# Fitting a minibinder to bacterial holo-[acyl-carrier-protein] synthase

This site on bacterial holo-[acyl-carrier-protein] synthase mixes two kinds of chemistry. Aromatic and aliphatic side chains, which favor burial, share a mostly helical surface with several arginines, whose charged ends need water or a polar partner. A binder has to accommodate both in a small area.

Target sequence: MIVGTGTDLVEIARVARSLERFGARFEERVFTPEEIAYCRRKVKTATESFAARFAAKEAGAKALGTGISRGVSWQEIEVIRRPGERPELFFHGRAAEWAVRLGARKAHLSLTHGRESAIAMVVLES

Starting minibinder, 64 residues: SEEEREVLMYALVDVLLAGWGKELPRSVAEEVLRWNLRENGLSVTEEEFQRYVQYIVDEVRKLL

Predicted starting complex, target first:
Amino acid sequence: MIVGTGTDLVEIARVARSLERFGARFEERVFTPEEIAYCRRKVKTATESFAARFAAKEAGAKALGTGISRGVSWQEIEVIRRPGERPELFFHGRAAEWAVRLGARKAHLSLTHGRESAIAMVVLES
Amino acid sequence: SEEEREVLMYALVDVLLAGWGKELPRSVAEEVLRWNLRENGLSVTEEEFQRYVQYIVDEVRKLL
């Protein structure tokens, strides 16, 4: 059973400007160390990778019904991509508590980006 | 001070994130700055507070 859905579209240039202006301060407020390491390994597409993960966190928060609010933080919604696998989305901390309340046992994530935008879709399944 | 500047930079990031994709009311910037100052054990005059809030609003709107 689907218990939540969320979609988000993000302008890559806005994420790029935030990364340029604030550097590590922005990165550390939004992304986990694992996400930062992954995105930085993508030298030519680092900004797009960051933007996609930003969109995924927004989409995940929308699927929970909370947004990034009610104690749910950016870092509690994590994107992990193992080599050769699709990206996966994990909830931690208070985001995980909200997922339990929904009866969500699986989170499905789809990410893509074009030249200007990154898009994420999250489906939560019982 | 240097502490105040560092707190201000993190407050800017927090306000940018709070206002992402929406209209940014001044009250959000005020709330976030108060929280950041309190968490770092800092206090400022009301005049300084209002100047920092205005700076945060102006800078975040450029990035939105």

Every structure and binding outcome here comes from computed models of the complex, and none is measured.

In the starting model, the binder's first helix lays Met9, Leu12, Val13 and Leu16 against target Phe22, while binder Leu17 and Trp20 reach the area around target Phe54. Binder Glu6, Asp14 and Glu59 form salt bridges with target Arg25, Arg29 and Arg21, respectively. Each step mutates the running best, beginning with this design.

## Step 1: Position 14

The mutation is tryptophan in place of Asp14, in the binder's first helix. The model says it greatly weakens the interface, so the starting design remains the running best.

Asp14 lies against target Arg29 and pairs with its charge, whereas the variant has no reliable predicted placement. Losing the salt bridge and having to fit a bulky indole ring are both plausible causes.

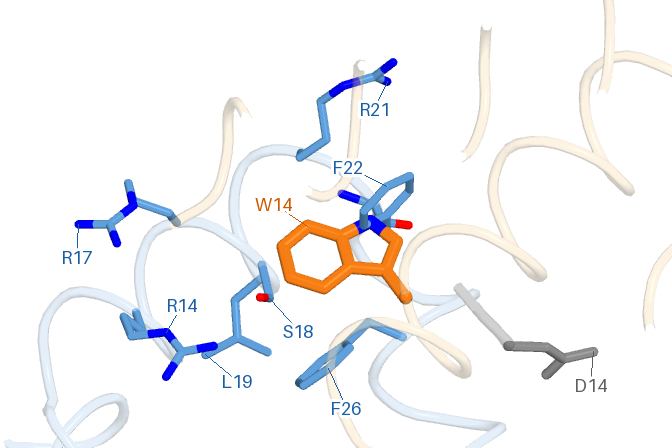
Tryptophan (new, orange) in place of Asp14 (old, gray), overlaid on the earlier pose, with target residues including Arg21, Phe22 and Phe26 in blue. In every panel, a dashed line is a polar contact in that particular model; the text follows the consensus of the predictions, so the two can differ.

## Step 2: Position 13

When you put isoleucine in place of Val13 in the binder's first helix, predicted affinity rises. This variant becomes the running best.

Both side chains touch target Phe22, Arg25, Phe26 and Arg29. Nearby, target Phe26 gains contact with binder Leu17 and Trp20 and loses it with Leu16. Isoleucine's extra carbon may fill the space a little better in this design, or the benefit may come from the rearranged neighbors.

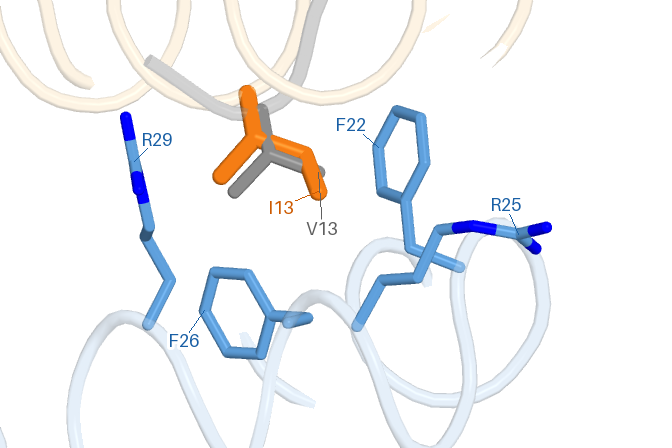
Isoleucine in place of Val13, with target Phe22, Arg25, Phe26 and Arg29.

## Step 3: Position 6

Taken alone, arginine in place of Glu6, early in the first helix, is predicted to make binding far weaker than in the running best. It is dropped.

Glu6 forms a salt bridge with target Arg25, and after the mutation the model cannot place the binder with confidence. The likely reason is that reversing the charge turns attraction into repulsion.

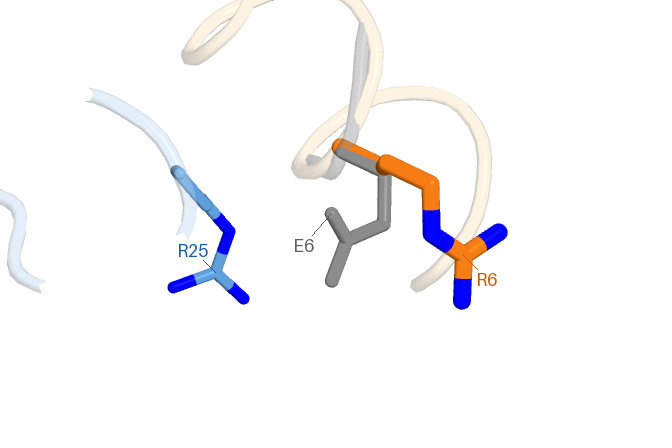
Arginine in place of Glu6, overlaid on the earlier pose beside target Arg25.

## Step 4: Positions 6, 13, 21 and 59

The binder receives arginine in place of Glu6, leucine in place of Ile13, arginine in place of Gly21 and lysine in place of Glu59. The model says the set weakens the interface severely, and the running best stands.

No dependable complex emerges. Two acids that paired with target Arg25 and Arg21 turn positive, and another positive charge enters the loop where glycine grazed target Arg14. Repulsion is a reasonable inference, and it leaves the effect of leucine on the packing unknown.

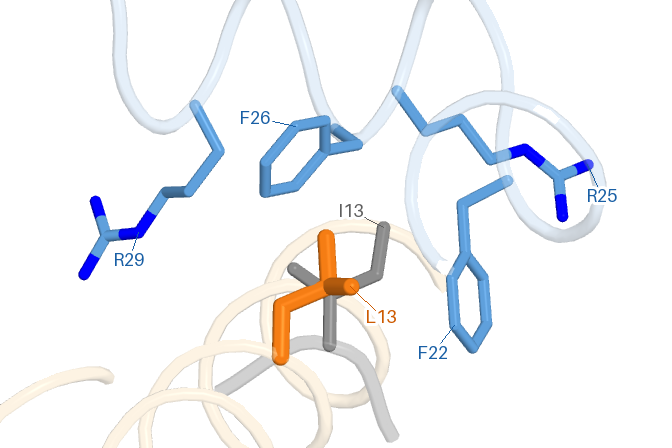
Leucine in place of Ile13, with target Phe22, Arg25, Phe26 and Arg29.

## Step 5: Positions 6, 20, 36 and 59

When you put in threonine in place of Glu6, leucine in place of Trp20, tyrosine in place of Asn36 and tryptophan in place of Glu59, predicted affinity falls sharply. None is kept.

The binder's position becomes uncertain. The mutations remove the acids facing target Arg25 and Arg21, along with the second-helix asparagine that hydrogen-bonded to target Arg29. They also shrink the loop residue that covered target Arg14, Val15, Phe26 and Phe54. Any of these losses could contribute.

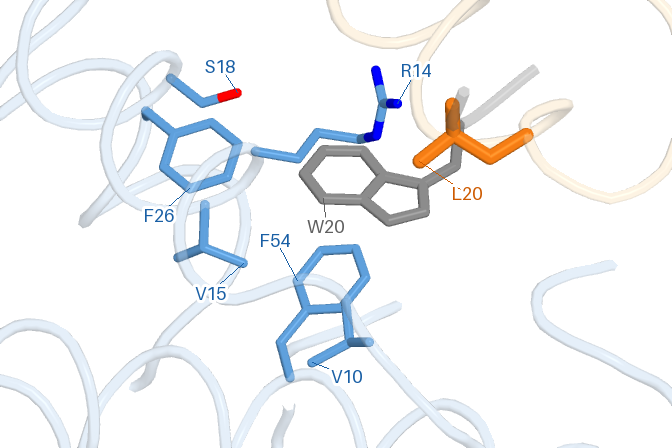
Leucine in place of Trp20, overlaid on the earlier pose near target Arg14, Val15, Phe26 and Phe54.

## Step 6: Positions 6, 14, 59 and 64

This variant has aspartate in place of Glu6, glutamate in place of Asp14, alanine in place of Glu59 and lysine in place of Leu64. It is expected to bind far less tightly than the running best and is set aside.

The model finds no convincing arrangement. The acid swaps preserve charge but alter the reach toward target Arg25 and Arg29, and alanine cannot pair with target Arg21. Lysine adds positive charge at the binder's end, where the backbone hydrogen-bonded to target Arg14. These effects cannot be separated here.

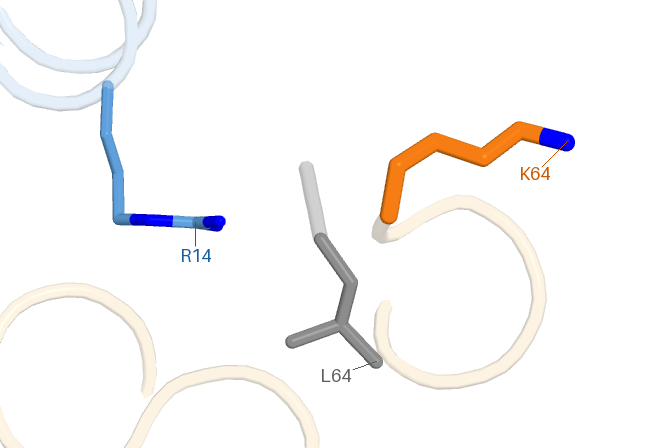
Lysine in place of Leu64, overlaid on the earlier pose beside target Arg14.

## Step 7: Positions 17, 20 and 63

The mutations are tryptophan in place of Leu17, tyrosine in place of Trp20 and isoleucine in place of Leu63. The model says they leave the interface much weaker, so they are dropped.

Trp17 retains target Phe26, Phe54 and Trp74, loses Val30, and spreads to Val10, Arg14, Val15 and Ser18, hydrogen-bonding to the last. This overlaps the former territory of binder Trp20, and Tyr20 finds no lasting contact. In the third helix, Ile63 keeps target Phe22 but loses Arg21 and the backbone bond to Arg14. Binder Leu16 and Leu64 gain contacts with target Arg14, yet the gains apparently fail to repay the losses.

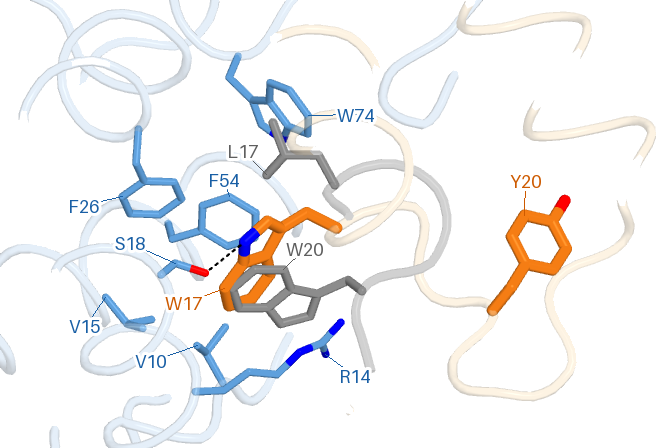
Tryptophan in place of Leu17 and tyrosine in place of Trp20, with target residues including Ser18, Phe26, Phe54 and Trp74.

## Step 8: Positions 13, 23 and 52

When you put in valine in place of Ile13, lysine in place of Glu23 and histidine in place of Tyr52, computed affinity drops steeply. The running best is unchanged.

The variant cannot be placed reliably, and the contacts do not explain why. Valine already served in the starting interface, and neither loop residue Glu23 nor third-helix Tyr52 steadily touched the target. An effect on the binder's fold or overall charge is possible.

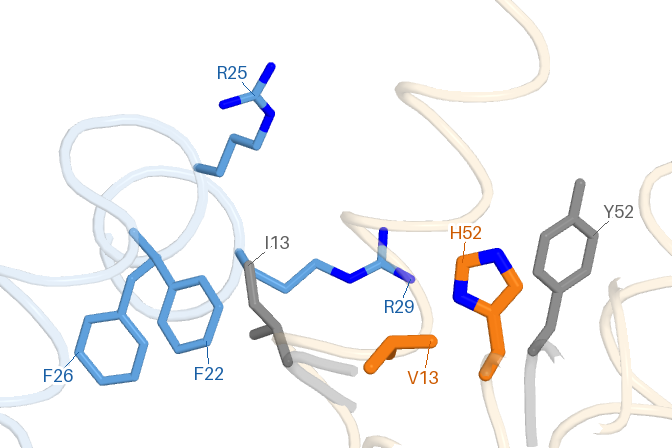
Valine in place of Ile13 and histidine in place of Tyr52, overlaid on the earlier pose with target Phe22, Arg25, Phe26 and Arg29.

## Step 9: Positions 6, 9, 10 and 17

The first helix takes aspartate in place of Glu6, glutamate in place of Met9, isoleucine in place of Tyr10 and lysine in place of Leu17. The variant is predicted to bind much less tightly than the running best and is discarded.

No trustworthy complex results. Lysine is a natural suspect, since it brings a charge to where leucine nestled among target Phe26, Val30, Phe54 and Trp74. However, the other replaced residues all touched target Arg25, so the cause may be shared.

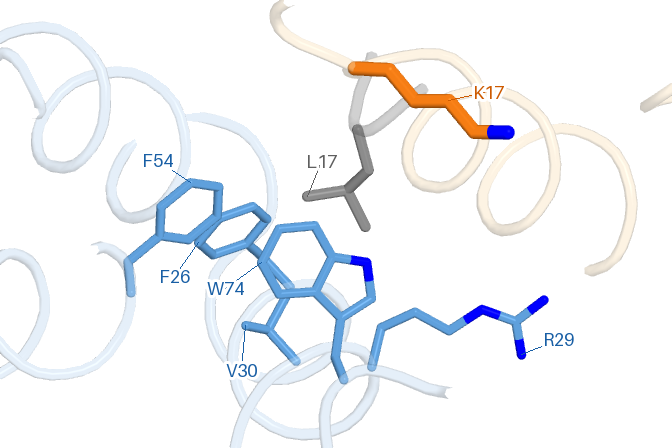
Lysine in place of Leu17, overlaid on the earlier pose near target Phe26, Val30, Phe54 and Trp74.

## Step 10: Positions 9, 12 and 25

The binder receives glutamate in place of Met9, alanine in place of Leu12 and arginine in place of Pro25. The model says they strengthen the interface, and all three enter the running best.

Met9 rested on target Phe22 and Arg25, while Glu9 forms a salt bridge with target Arg21. Ala12 still touches target Phe22, and the binder's new loop arginine has no steady target partner. Binder Leu63 gains packing and a backbone hydrogen bond with target Arg17, while Trp20 loses target Phe26. The added charge pair may explain the gain, though it is not tested alone.

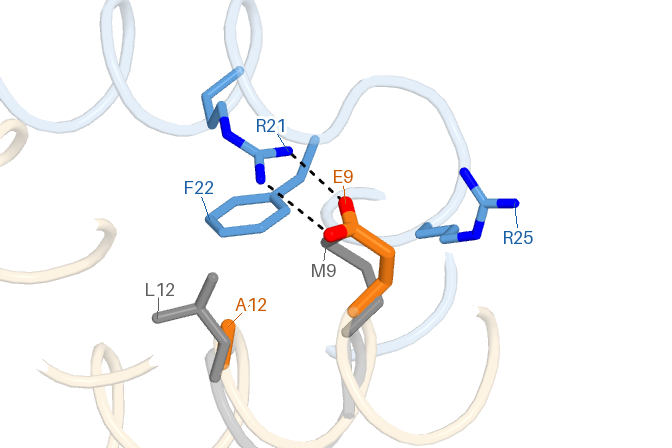
Glutamate in place of Met9 and alanine in place of Leu12, with target Arg21, Phe22 and Arg25.

## Step 11: Positions 12, 14 and 55

When you put in leucine in place of Ala12, glutamate in place of Asp14 and glutamate in place of Tyr55, predicted affinity falls. The step 10 design remains the running best.

Leu12 still meets target Phe22, and Glu14 preserves the salt bridge to target Arg29. In the third helix, however, Glu55 loses tyrosine's hydrogen bond to target Arg21 and forms nothing steady instead. Binder Tyr10 and Leu16 also slip off target Arg29 and Phe22, respectively. Extra negative charge seems insufficient without suitable geometry.

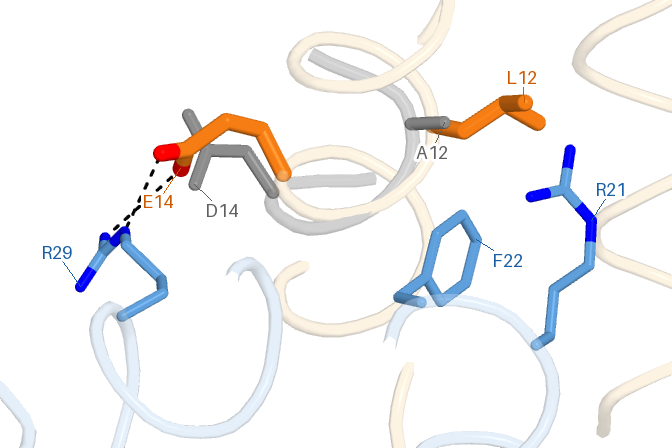
Leucine in place of Ala12 and glutamate in place of Asp14, with target Arg21, Phe22 and Arg29.

## Step 12: Position 42

Taken alone, methionine in place of Leu42 gives a variant that, by prediction, may well bind about as tightly as the running best. Leucine stays.

Neither side chain makes lasting contact with the target from this binder loop, so exchanging similar hydrophobic residues probably changes little.

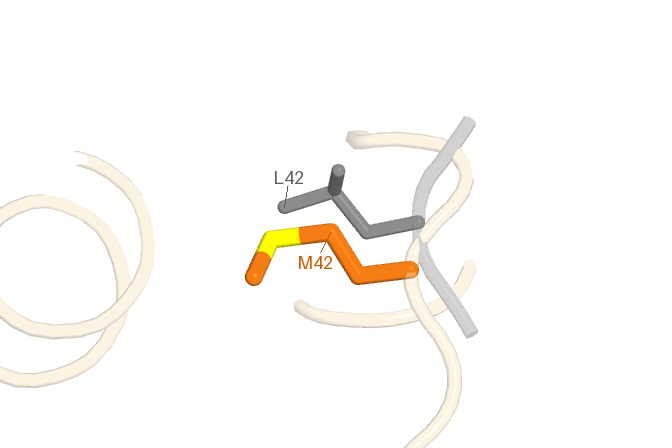
Methionine in place of Leu42, with no target residue near enough to draw.

## Step 13: Positions 5, 13, 19 and 35

The mutations are phenylalanine in place of Arg5, valine in place of Ile13, valine in place of Gly19 and arginine in place of Trp35. The model says they strengthen the interface, making this the running best.

Phe5 only brushes target Arg25, and Val13 keeps isoleucine's partners. Val19 loses glycine's faint contact with target Arg14, and position 35 remains without a steady target partner. The gains lie elsewhere: binder Glu9 and Asp14 settle against target Arg25 and Arg29, respectively, and Tyr10 hydrogen-bonds to target Glu28, although Leu63 loses its backbone bond to target Arg17. The first helix may sit better, but no single mutation can take the credit.

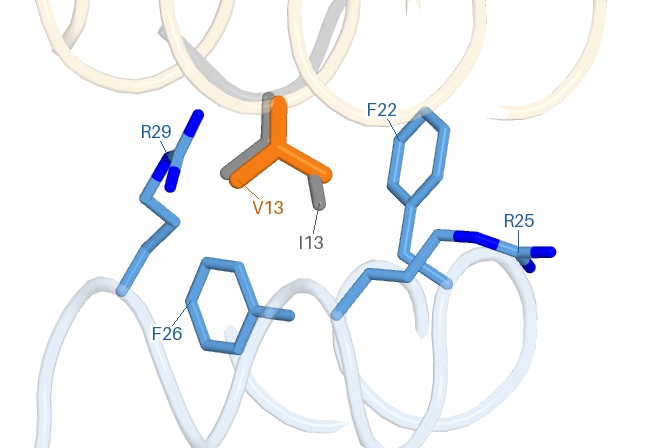
Valine in place of Ile13, with target Phe22, Arg25, Phe26 and Arg29.

## Step 14: Position 64

When you put tyrosine in place of Leu64 at the binder's end, predicted affinity roughly holds. The mutation is not carried forward.

Leucine skimmed target Arg14 and Arg17. Now both Tyr64 and Leu63 make backbone hydrogen bonds to target Arg17, but Leu63 loses its bond to target Arg14. Packing also lapses between binder Asp14 and target Arg29, and between binder Leu17 and target Phe26. The changes appear to cancel.

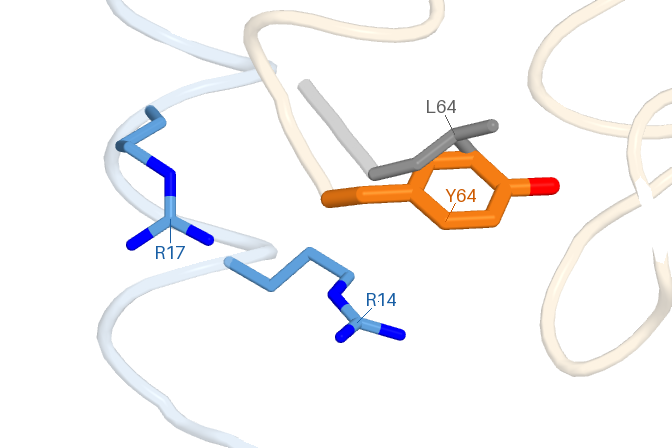
Tyrosine in place of Leu64, with target Arg14 and Arg17.

## Step 15: Positions 13, 14, 17 and 21

This variant has lysine in place of Val13, tryptophan in place of Asp14, tyrosine in place of Leu17 and tryptophan in place of Gly21. It is expected to bind far less tightly than the running best and is dropped.

The model cannot settle on a placement. Trp14, which removes the acid facing target Arg29, was damaging alone in step 1. A charge beside target Phe22 and Phe26, a larger ring near target Phe54 and added loop bulk near target Arg14 may compound the problem.

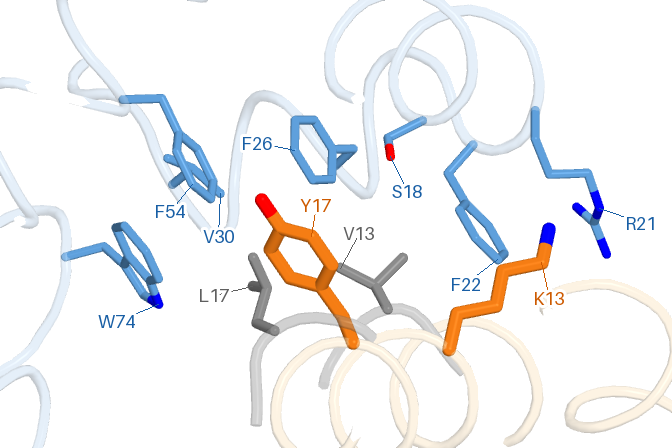
Tyrosine in place of Leu17 and lysine in place of Val13, overlaid on the earlier pose near target Phe22, Phe26, Phe54 and Trp74.

## Step 16: Positions 9, 10, 23 and 36

The binder receives lysine in place of Glu9, phenylalanine in place of Tyr10, and histidine in place of both Glu23 and Asn36. The model says the interface weakens greatly, and none is kept.

Lys9 loses the salt bridge to target Arg21 and lies against target Arg25, where like charges probably repel. Phe10 lacks tyrosine's hydroxyl and loses both the hydrogen bond to target Glu28 and the contact with target Arg29. Neither histidine steadily engages the target, and packing against target Arg29 passes from binder Asp14 to Leu17. The changes at positions 9 and 10 are the likeliest causes.

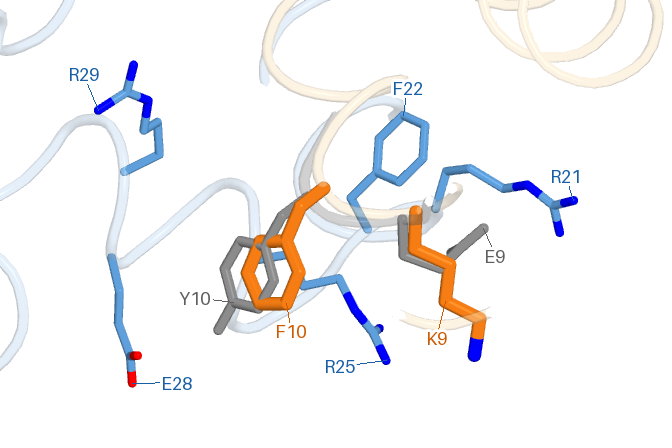
Lysine in place of Glu9 and phenylalanine in place of Tyr10, with target Arg21, Phe22, Arg25, Glu28 and Arg29.

## The resulting design

The best design overall comes from step 13. Its interface is modelled with confidence, and its predicted binding is far better than at the start. The binder carries Phe5, Glu9, Ala12, Val19, Arg25 and Arg35, with position 13 back at its original valine.

Final sequence: SEEEFEVLEYAAVDVLLAVWGKELRRSVAEEVLRRNLRENGLSVTEEEFQRYVQYIVDEVRKLL

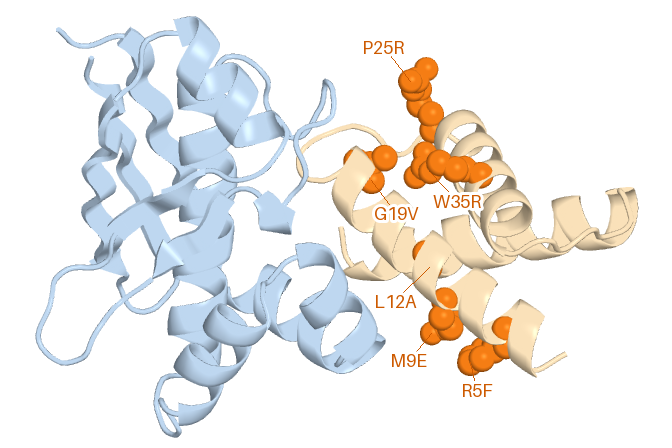
The whole final complex, with the target pale blue, the binder pale orange and side chains that differ from the start as orange spheres.

## What the predictions favor

The predictions favor a hydrophobic center of well-matched size. On the binder, that means valine or isoleucine at 13 and leucine at 16 against target Phe22 and Phe26, with alanine sufficient at 12. Binder Leu17 fits among target Phe26, Val30, Phe54 and Trp74, Trp20 covers the neighboring patch around target Val15, and Leu63 rests on target Arg21 and Phe22.

Around that center, they favor acids that reach particular arginines: binder Glu6 for target Arg25, Asp14 for target Arg29, and Glu9 and Glu59 for target Arg21. Binder Tyr10 and Tyr55 add hydrogen bonds to target Glu28 and Arg21, respectively.

The clearest things to avoid, each tested alone, are arginine at binder position 6 and tryptophan at 14. Combined mutations also argue, less directly, against lysine at 9, 13, 17 or 59, large aromatic rings at 17 and smaller side chains at 20.